Mutating a minibinder against a DUF370 domain-containing protein

The target was a DUF370 domain-containing protein from Oscillospiraceae.

Target sequence: MFLHLGNGRSVNTENVIAIMDIEKASTSRITRDYLNRAGKSGWVSYCSFDMPKSFVVTLDRDLTERVYISSISPQTLKKRFEEAVLGKENLEEKICFT

Starting binder sequence: MKIKVGNEVRDFEVKQKEGNEVRFELTSIESGSTFEVIIKDGRMFVYSDIMDEDFLLLLRLAKKLVQ

The two are predicted to dock like this:
Amino acid sequence: MFLHLGNGRSVNTENVIAIMDIEKASTSRITRDYLNRAGKSGWVSYCSFDMPKSFVVTLDRDLTERVYISSISPQTLKKRFEEAVLGKENLEEKICFT
Amino acid sequence: MKIKVGNEVRDFEVKQKEGNEVRFELTSIESGSTFEVIIKDGRMFVYSDIMDEDFLLLLRLAKKLVQ
């Protein structure tokens, strides 16, 4: 199963370990330090030239860590990920919120 | 609940999300930060607004489970 990050970019949902809001996360020094280290190591990929909204952390079976920066909202990516991983058994939960 | 990864230990309050056995809300006792976590098929996924020391510990745990 794939998680679409925009502009034809997709990642295997089995490899996704985190999704974060860039706007909120970027206010943290720890976040900025993490992203700077990943960028210097060549682990960062931008999925589009539009306003970045989310970053997605993946770790594949080779233990290669990647960070993908997407213009799709973190809430949308989280929802897509949950539907892909949890399947139809969670449809009731999406209906039963306040 | 104490979560240990390597030599680092952090304490969390854990709540299972309503109607879902694999979804949890973790609240750091030390920082008050909350995290949404899915644990399924030996894998862990973490969602958070902020990357702090608690998040980094959870991310390290998620990476360890892939190994």

Nothing here was measured experimentally; the structures and the effects on binding are all computational predictions.

1. We began with Ile38Glu and Phe55Trp. Binder Ile38, on a strand, had rested against target Phe81, and binder Phe55, in the helix, against target Ala18 and Met20. Relative to the incumbent, meaning the best design so far, this variant was predicted to reduce binding. The tryptophan kept both partners, but the glutamate only grazed target Phe81, and the binder shifted. Charge beside a hydrophobic patch or added bulk could have been responsible.

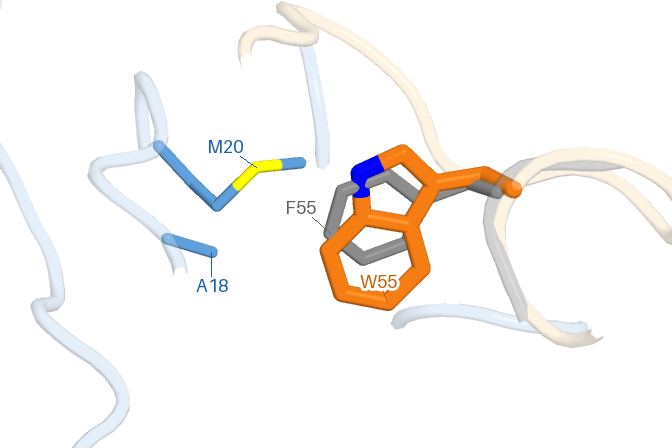
Phe55Trp beside target Ala18 and Met20, with the old side chain gray, the new one orange and target residues blue. Each close-up shows one of several predicted models, with close polar atoms joined by dashes; the text follows the consensus of the predictions, so the two can differ.

2. Ile50Val and Asp52Glu altered a binder loop, where Ile50 had brushed target Met20 and Ser28, and Asp52 target Ile30. Applied together, they yielded a binder predicted to be equivalent to the incumbent. Both replacements stayed at the fringe of the interface, where conservative changes probably mattered little.

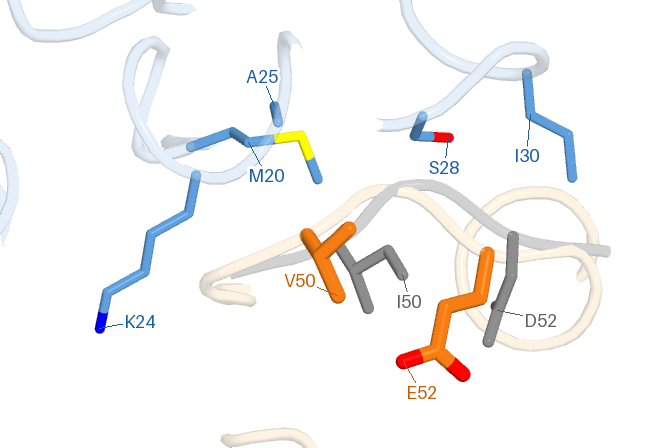
Ile50Val and Asp52Glu near target Met20, Ser28 and Ile30.

3. Phe45Thr and Val46Ile lay on the binder strand that paired with the target. Phe45 had covered target Val16 through Ile19 and Phe81, while Val46 made backbone hydrogen bonds with target Ile17 and Ile19. The variant was predicted to bind better and became the incumbent. Ile46 preserved the pairing, and Thr45 hydrogen-bonded to the target's Val16 backbone while still touching Val16, Ile17 and Phe81. Both new residues are beta-branched and suit strands, though either could have supplied the gain.

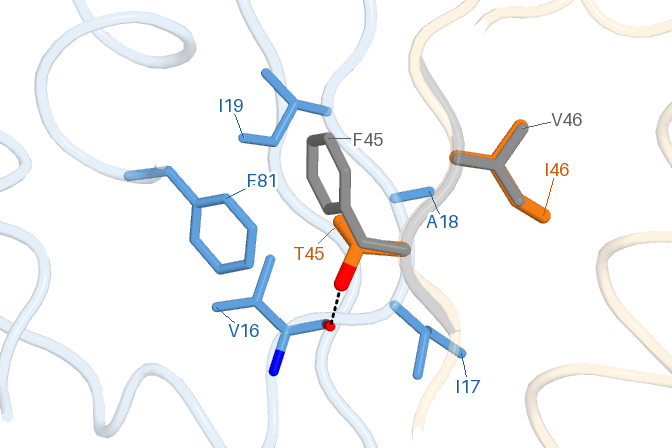
Phe45Thr and Val46Ile with target Val16 through Ile19 and Phe81.

4. Next came Ile38Val and Thr45Ser. Binder Ile38 had by then only skimmed target Glu82 and Leu86, while Thr45 held the contacts just described. Taken alone, this variant was expected to bind less tightly than the incumbent. Val38 reached target Phe81, and Ser45 kept the hydrogen bond but no longer packed against target Val16. Threonine's methyl group may have mattered, although binder Tyr47 also lost contact with target Glu82.

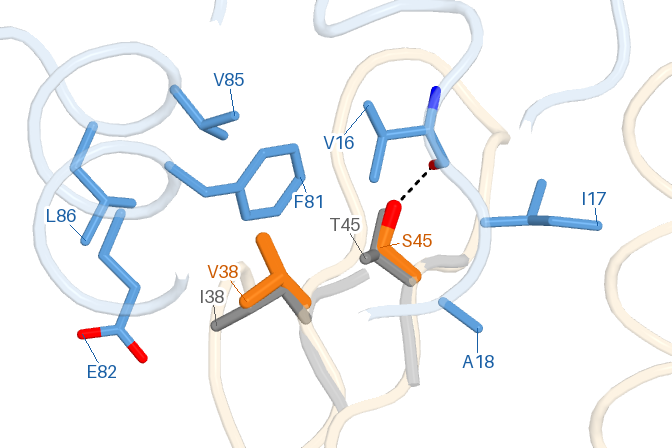
Thr45Ser and Ile38Val among target Val16, Ile17, Phe81, Glu82 and Leu86.

5. Tyr47Thr and Ser48Phe continued along the pairing strand. Binder Tyr47 had lain against target Ile19, Lys78 and Glu82, hydrogen-bonding to the last, and Ser48 had bonded backbone to backbone with target Ile19. The predicted effect was to reduce binding. Thr47 retained only target Lys78, while Phe48 lost the backbone bond and made little contact in return. Losing the ring at 47, fraying the pairing, or both probably accounted for it.

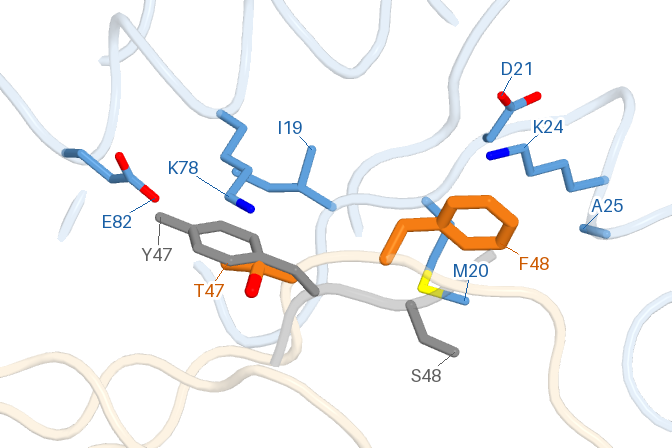
Tyr47Thr and Ser48Phe near target Ile19, Met20, Lys78 and Glu82.

6. Lys40Phe and Ile50Glu replaced a binder lysine that leaned on target Val85 and Leu86 and an isoleucine that touched target Ser28. They yielded a binder computed to match the incumbent. Phe40 met the same partners, and Glu50 made only glancing contacts. The lysine's hydrocarbon stem may already have done what a ring could do there.

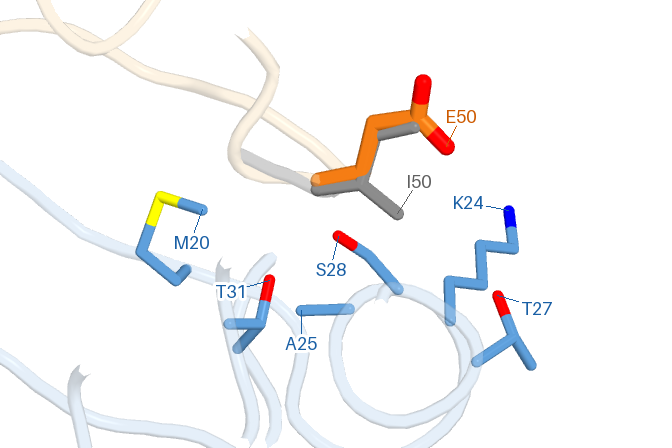
Ile50Glu near target Met20, Ala25, Ser28 and Thr31.

7. Met51Ile changed a binder loop residue that nestled among target Met20, Thr31, Tyr34 and Phe55, with its backbone hydrogen-bonded to target Ser28 and Thr31. The variant was predicted to bind worse. Isoleucine kept those partners, but the binder shifted, and its Arg23 lost a salt bridge to target Glu82. The pocket seemed to accommodate a flexible, unbranched chain more easily than a branched one.

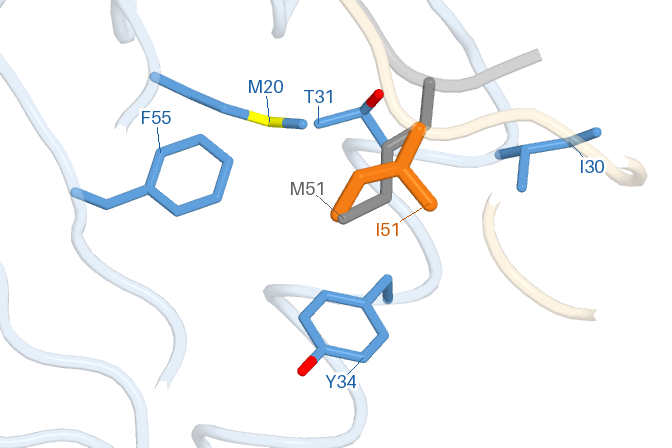
Met51Ile among target Met20, Ile30, Thr31, Tyr34 and Phe55.

8. Tyr47Phe and Phe55Met removed the hydroxyl from the binder ring beside target Ile19, Lys78 and Glu82, and replaced the ring lying on target Ala18 and Met20. The variant was expected to bind more tightly than the incumbent, and took its place. Phe47 gave up target Glu82 and gained Phe81, while Met55 touched only target Met20. Better hydrophobic packing at 47 or less bulk at 55 could explain the gain.

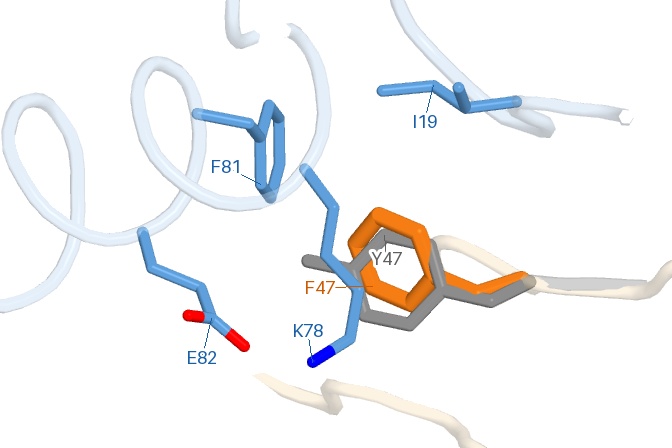
Tyr47Phe with target Ile19, Lys78, Phe81 and Glu82.

9. We then came to Arg23Leu and Phe47Gln. Binder Arg23 had formed a salt bridge with target Glu82 and touched Leu86, and Phe47 had packed against target Ile19, Lys78 and Phe81. What this variant did to predicted binding was reduce it. Leu23 met target Lys94 instead, and Gln47 hydrogen-bonded to target Glu82 but left Ile19 and Phe81. A polar bond was plausibly a poor exchange for hydrophobic packing, though position 23 may have contributed.

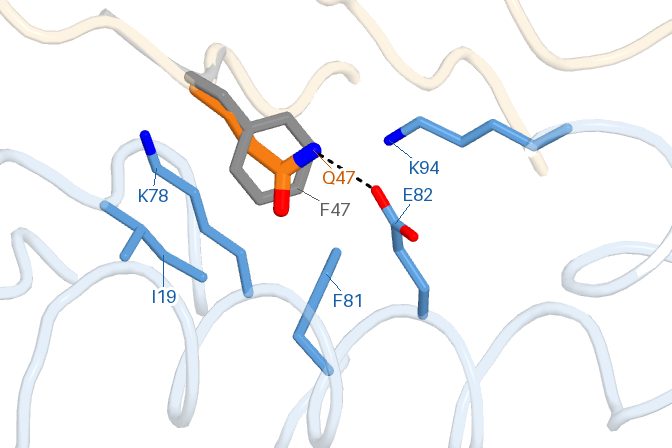
Phe47Gln near target Ile19, Lys78, Phe81 and Glu82.

10. Arg23Lys changed only the binder arginine that touched target Glu82 and Leu86. It yielded a binder predicted to be equivalent to the incumbent. Lysine kept the salt bridge to target Glu82 and let go of Leu86, suggesting that arginine's particular shape added little.

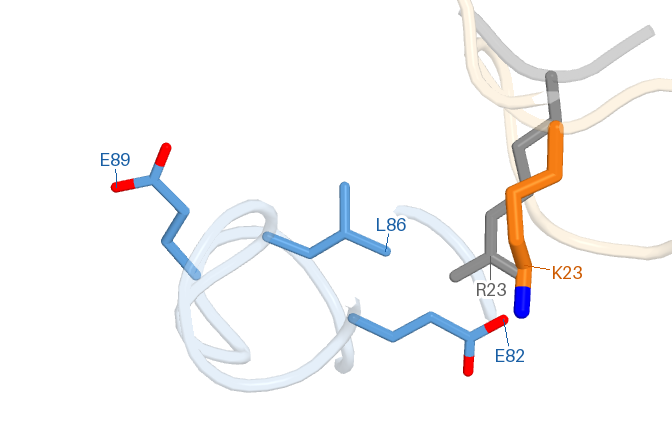
Arg23Lys near target Glu82, Leu86 and Glu89.

11. Met44Leu altered a residue on the binder's pairing strand that had scarcely reached target Val16 and Ile17. The variant was modelled as binding about as well. Leucine was just as remote, so this hydrophobic swap probably had little bearing on the interface.

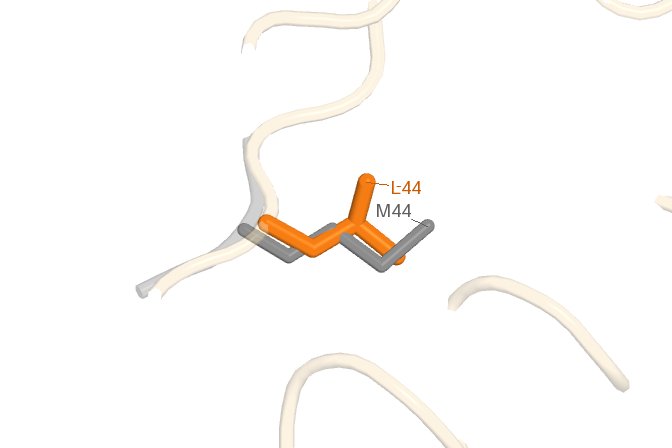
Met44Leu, with no target residue close enough to be drawn.

12. Lys40Ala and Phe47Trp shortened the binder side chain on target Val85 and Leu86 and enlarged the ring on target Ile19, Lys78 and Phe81. Taken alone, the variant was predicted to bind less tightly. Ala40 hardly reached target Val85. Trp47 added target Glu82 to its partners, but binder Ser48 lost its backbone bond to target Ile19. The larger ring may have disturbed the pairing, or the lost packing at 40 may have been the cost.

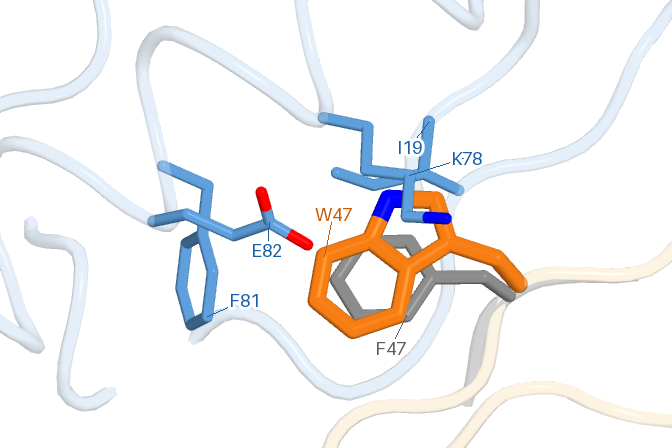
Phe47Trp against target Ile19, Lys78, Phe81 and Glu82.

13. Met55Val shortened the binder helix residue that lay on target Met20. Its predicted effect was to improve binding, and the variant became the incumbent. Valine itself made only faint contact with target Met20, but binder Glu36 now packed against target Lys78, and binder Ile50 against target Lys24. A smaller side chain may have let the surfaces settle together, consistent with the earlier tryptophan and methionine variants.

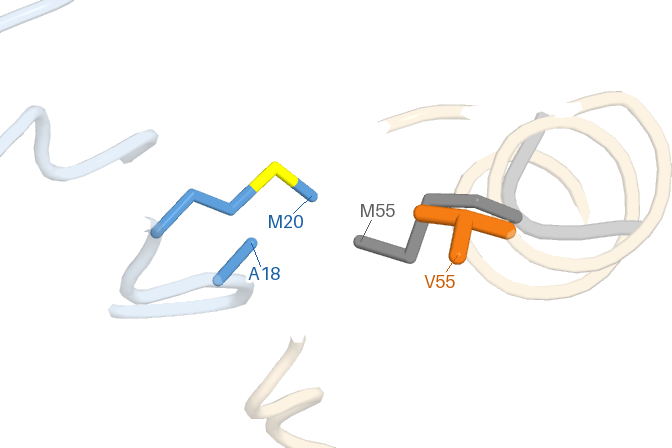
Met55Val beside target Ala18 and Met20.

14. Arg23Ile and Ser48Arg came next. Binder Arg23 had bridged to target Glu82 and touched Leu86, but also sat near the positive target Lys78; Ser48 had offered its backbone bond to target Ile19. The pair yielded a binder predicted to be tighter, and both mutations were carried forward. Ile23 made little contact, shedding attraction and repulsion alike. Arg48 kept the backbone bond and packed against target Met20, while binder Asp49 was no longer close to target Asp21. Relief of either charge repulsion could have helped.

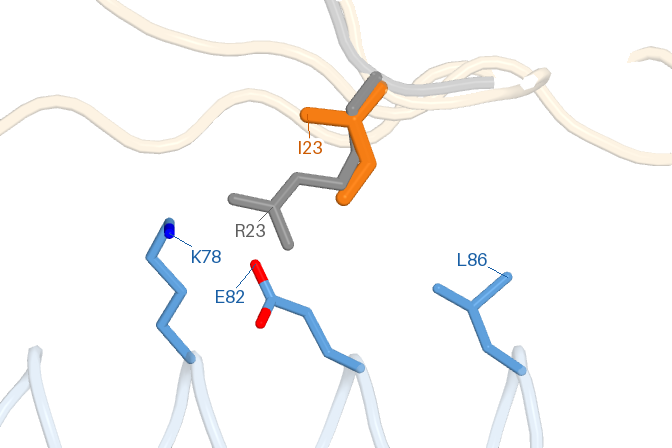
Arg23Ile near target Lys78, Glu82 and Leu86.

15. Lys40Asn and Arg48Gln removed positive charges from the binder, at residues resting on target Val85 and Met20, respectively. The variant was predicted to bind about as well. Asn40 still touched target Val85. Gln48 kept the backbone bond but left target Met20, and binder Asp49 again approached target Asp21. Apparently neither positive charge was essential.

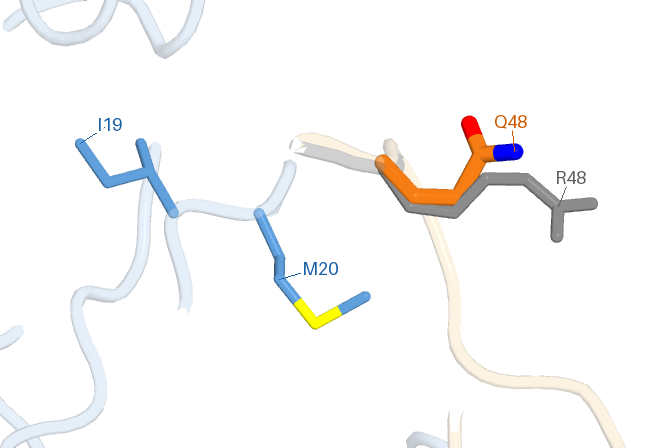
Arg48Gln beside target Ile19 and Met20.

16. Glu36Gln and Ile46Lys followed. Binder Glu36 had formed a salt bridge with target Lys78 while sitting near Glu82, and Ile46 had paired with the backbone of target Ile17 and Ile19. This variant was expected to bind far less tightly than the incumbent. No reliable bound arrangement emerged, so its contacts could not be read. A charge in the hydrophobic pairing region may have been disruptive, as may the removal of the salt bridge.

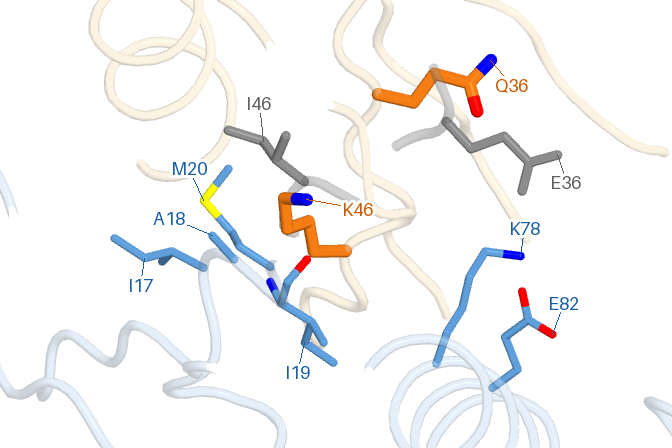
Ile46Lys and Glu36Gln laid onto the incumbent's pose, near target Ile17, Ile19, Lys78 and Glu82.

17. Arg48Ser and Met51Phe changed the binder residue touching target Ile19 and Met20, and the one seated among target Met20, Thr31, Tyr34 and Phe55. The predicted effect was to reduce binding sharply. Phe51 kept those packing partners, but backbone pairing was lost between binder Ser48 and target Ile19, and between binder Asp49 and target Asp21. Since serine had paired well in earlier designs, the rigid ring may have displaced the loop, though the reversion could also have hurt.

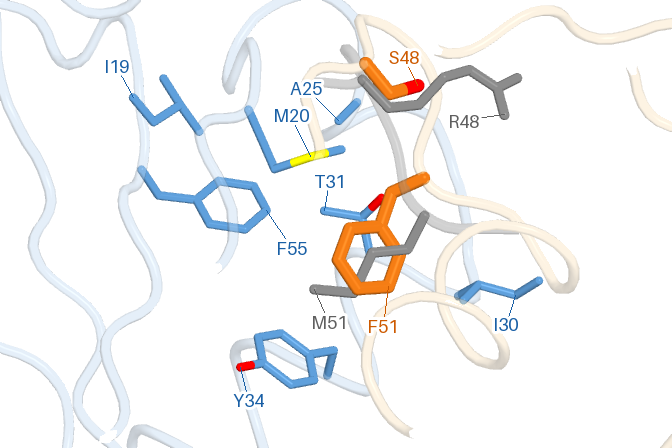
Met51Phe and Arg48Ser near target Ile19, Met20, Thr31, Tyr34 and Phe55.

18. Arg48Met changed only the binder arginine that paired with target Ile19 and lay on Met20. It yielded a binder predicted to be much looser. Methionine kept the backbone bond but left target Met20, and binder Asp49 came near target Asp21. The glutamine variant had shown the same changes without penalty, so the contacts did not explain the drop. The position may simply have preferred a polar side chain.

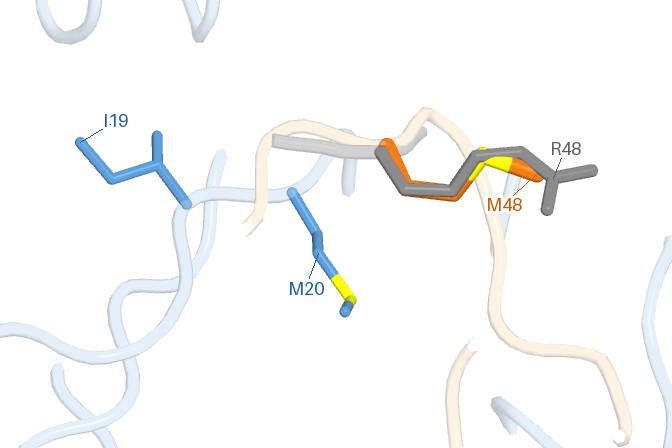
Arg48Met beside target Ile19 and Met20.

19. Met51Phe and Val66Ala changed the binder methionine in the pocket around target Met20 and Tyr34, and a helix residue resting on target Leu59 and Leu63. The variant was predicted to bind far worse. Phe51 kept the pocket contacts and added target Ile30, while Ala66 nearly lost touch with the target. Both variants carrying Phe51 had fared badly, hinting at a poor fit for the ring, but neither had isolated it.

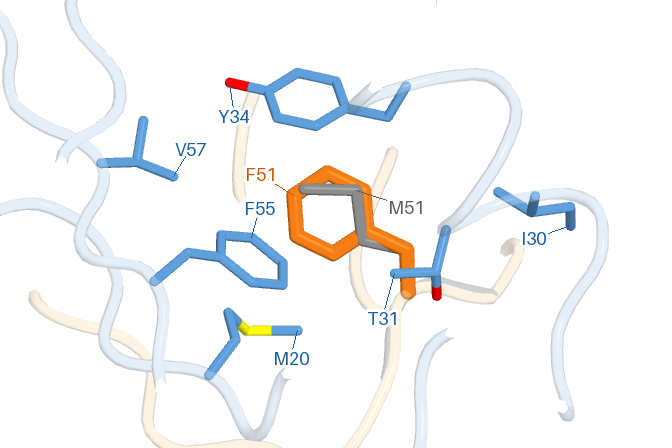
Met51Phe among target Met20, Ile30, Thr31, Tyr34 and Phe55.

The best design overall was variant 14, predicted to bind far better than the start and with a confidently modelled interface. It carried Arg23Ile, Phe45Thr, Val46Ile, Tyr47Phe, Ser48Arg and Phe55Val.

Final binder sequence: MKIKVGNEVRDFEVKQKEGNEVIFELTSIESGSTFEVIIKDGRMTIFRDIMDEDVLLLLRLAKKLVQ

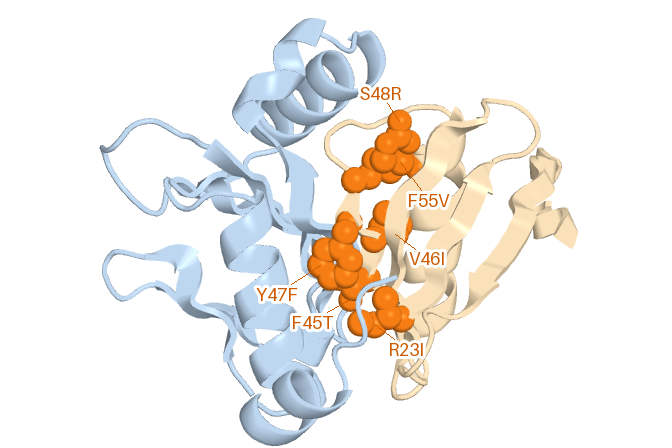
The final complex, with the target pale blue, the binder pale orange and the side chains that differ from the start as orange spheres.

So what did this target want? The predictions favored a binder strand, positions 45 to 49, running along target Val16 to Asp21 with its backbone hydrogen bonds intact. Within it, they favored threonine at 45, a beta-branched hydrophobic residue at 46, and phenylalanine at 47 against target Ile19, Lys78 and Phe81. At 48 they favored a polar side chain, arginine or glutamine, over methionine.

Beyond the strand, they favored flexible methionine at 51, in the pocket of target Met20, Thr31, Tyr34 and Phe55, and a small residue such as valine at binder position 55. The best design also retained binder Glu36 opposite target Lys78, Ile38 on target Phe81, and Val66 on target Leu59 and Leu63, though none was tested alone. Binder positions 23, 40, 44, 50 and 52 tolerated some substitution.

The clearest things to avoid, by these predictions, were isoleucine at 51 and methionine at 48. Paired mutations also cast suspicion on phenylalanine at 51, lysine at 46, and small, polar or oversized replacements for the ring at 47. Throughout, a side chain that touched more of the target did not necessarily improve predicted binding.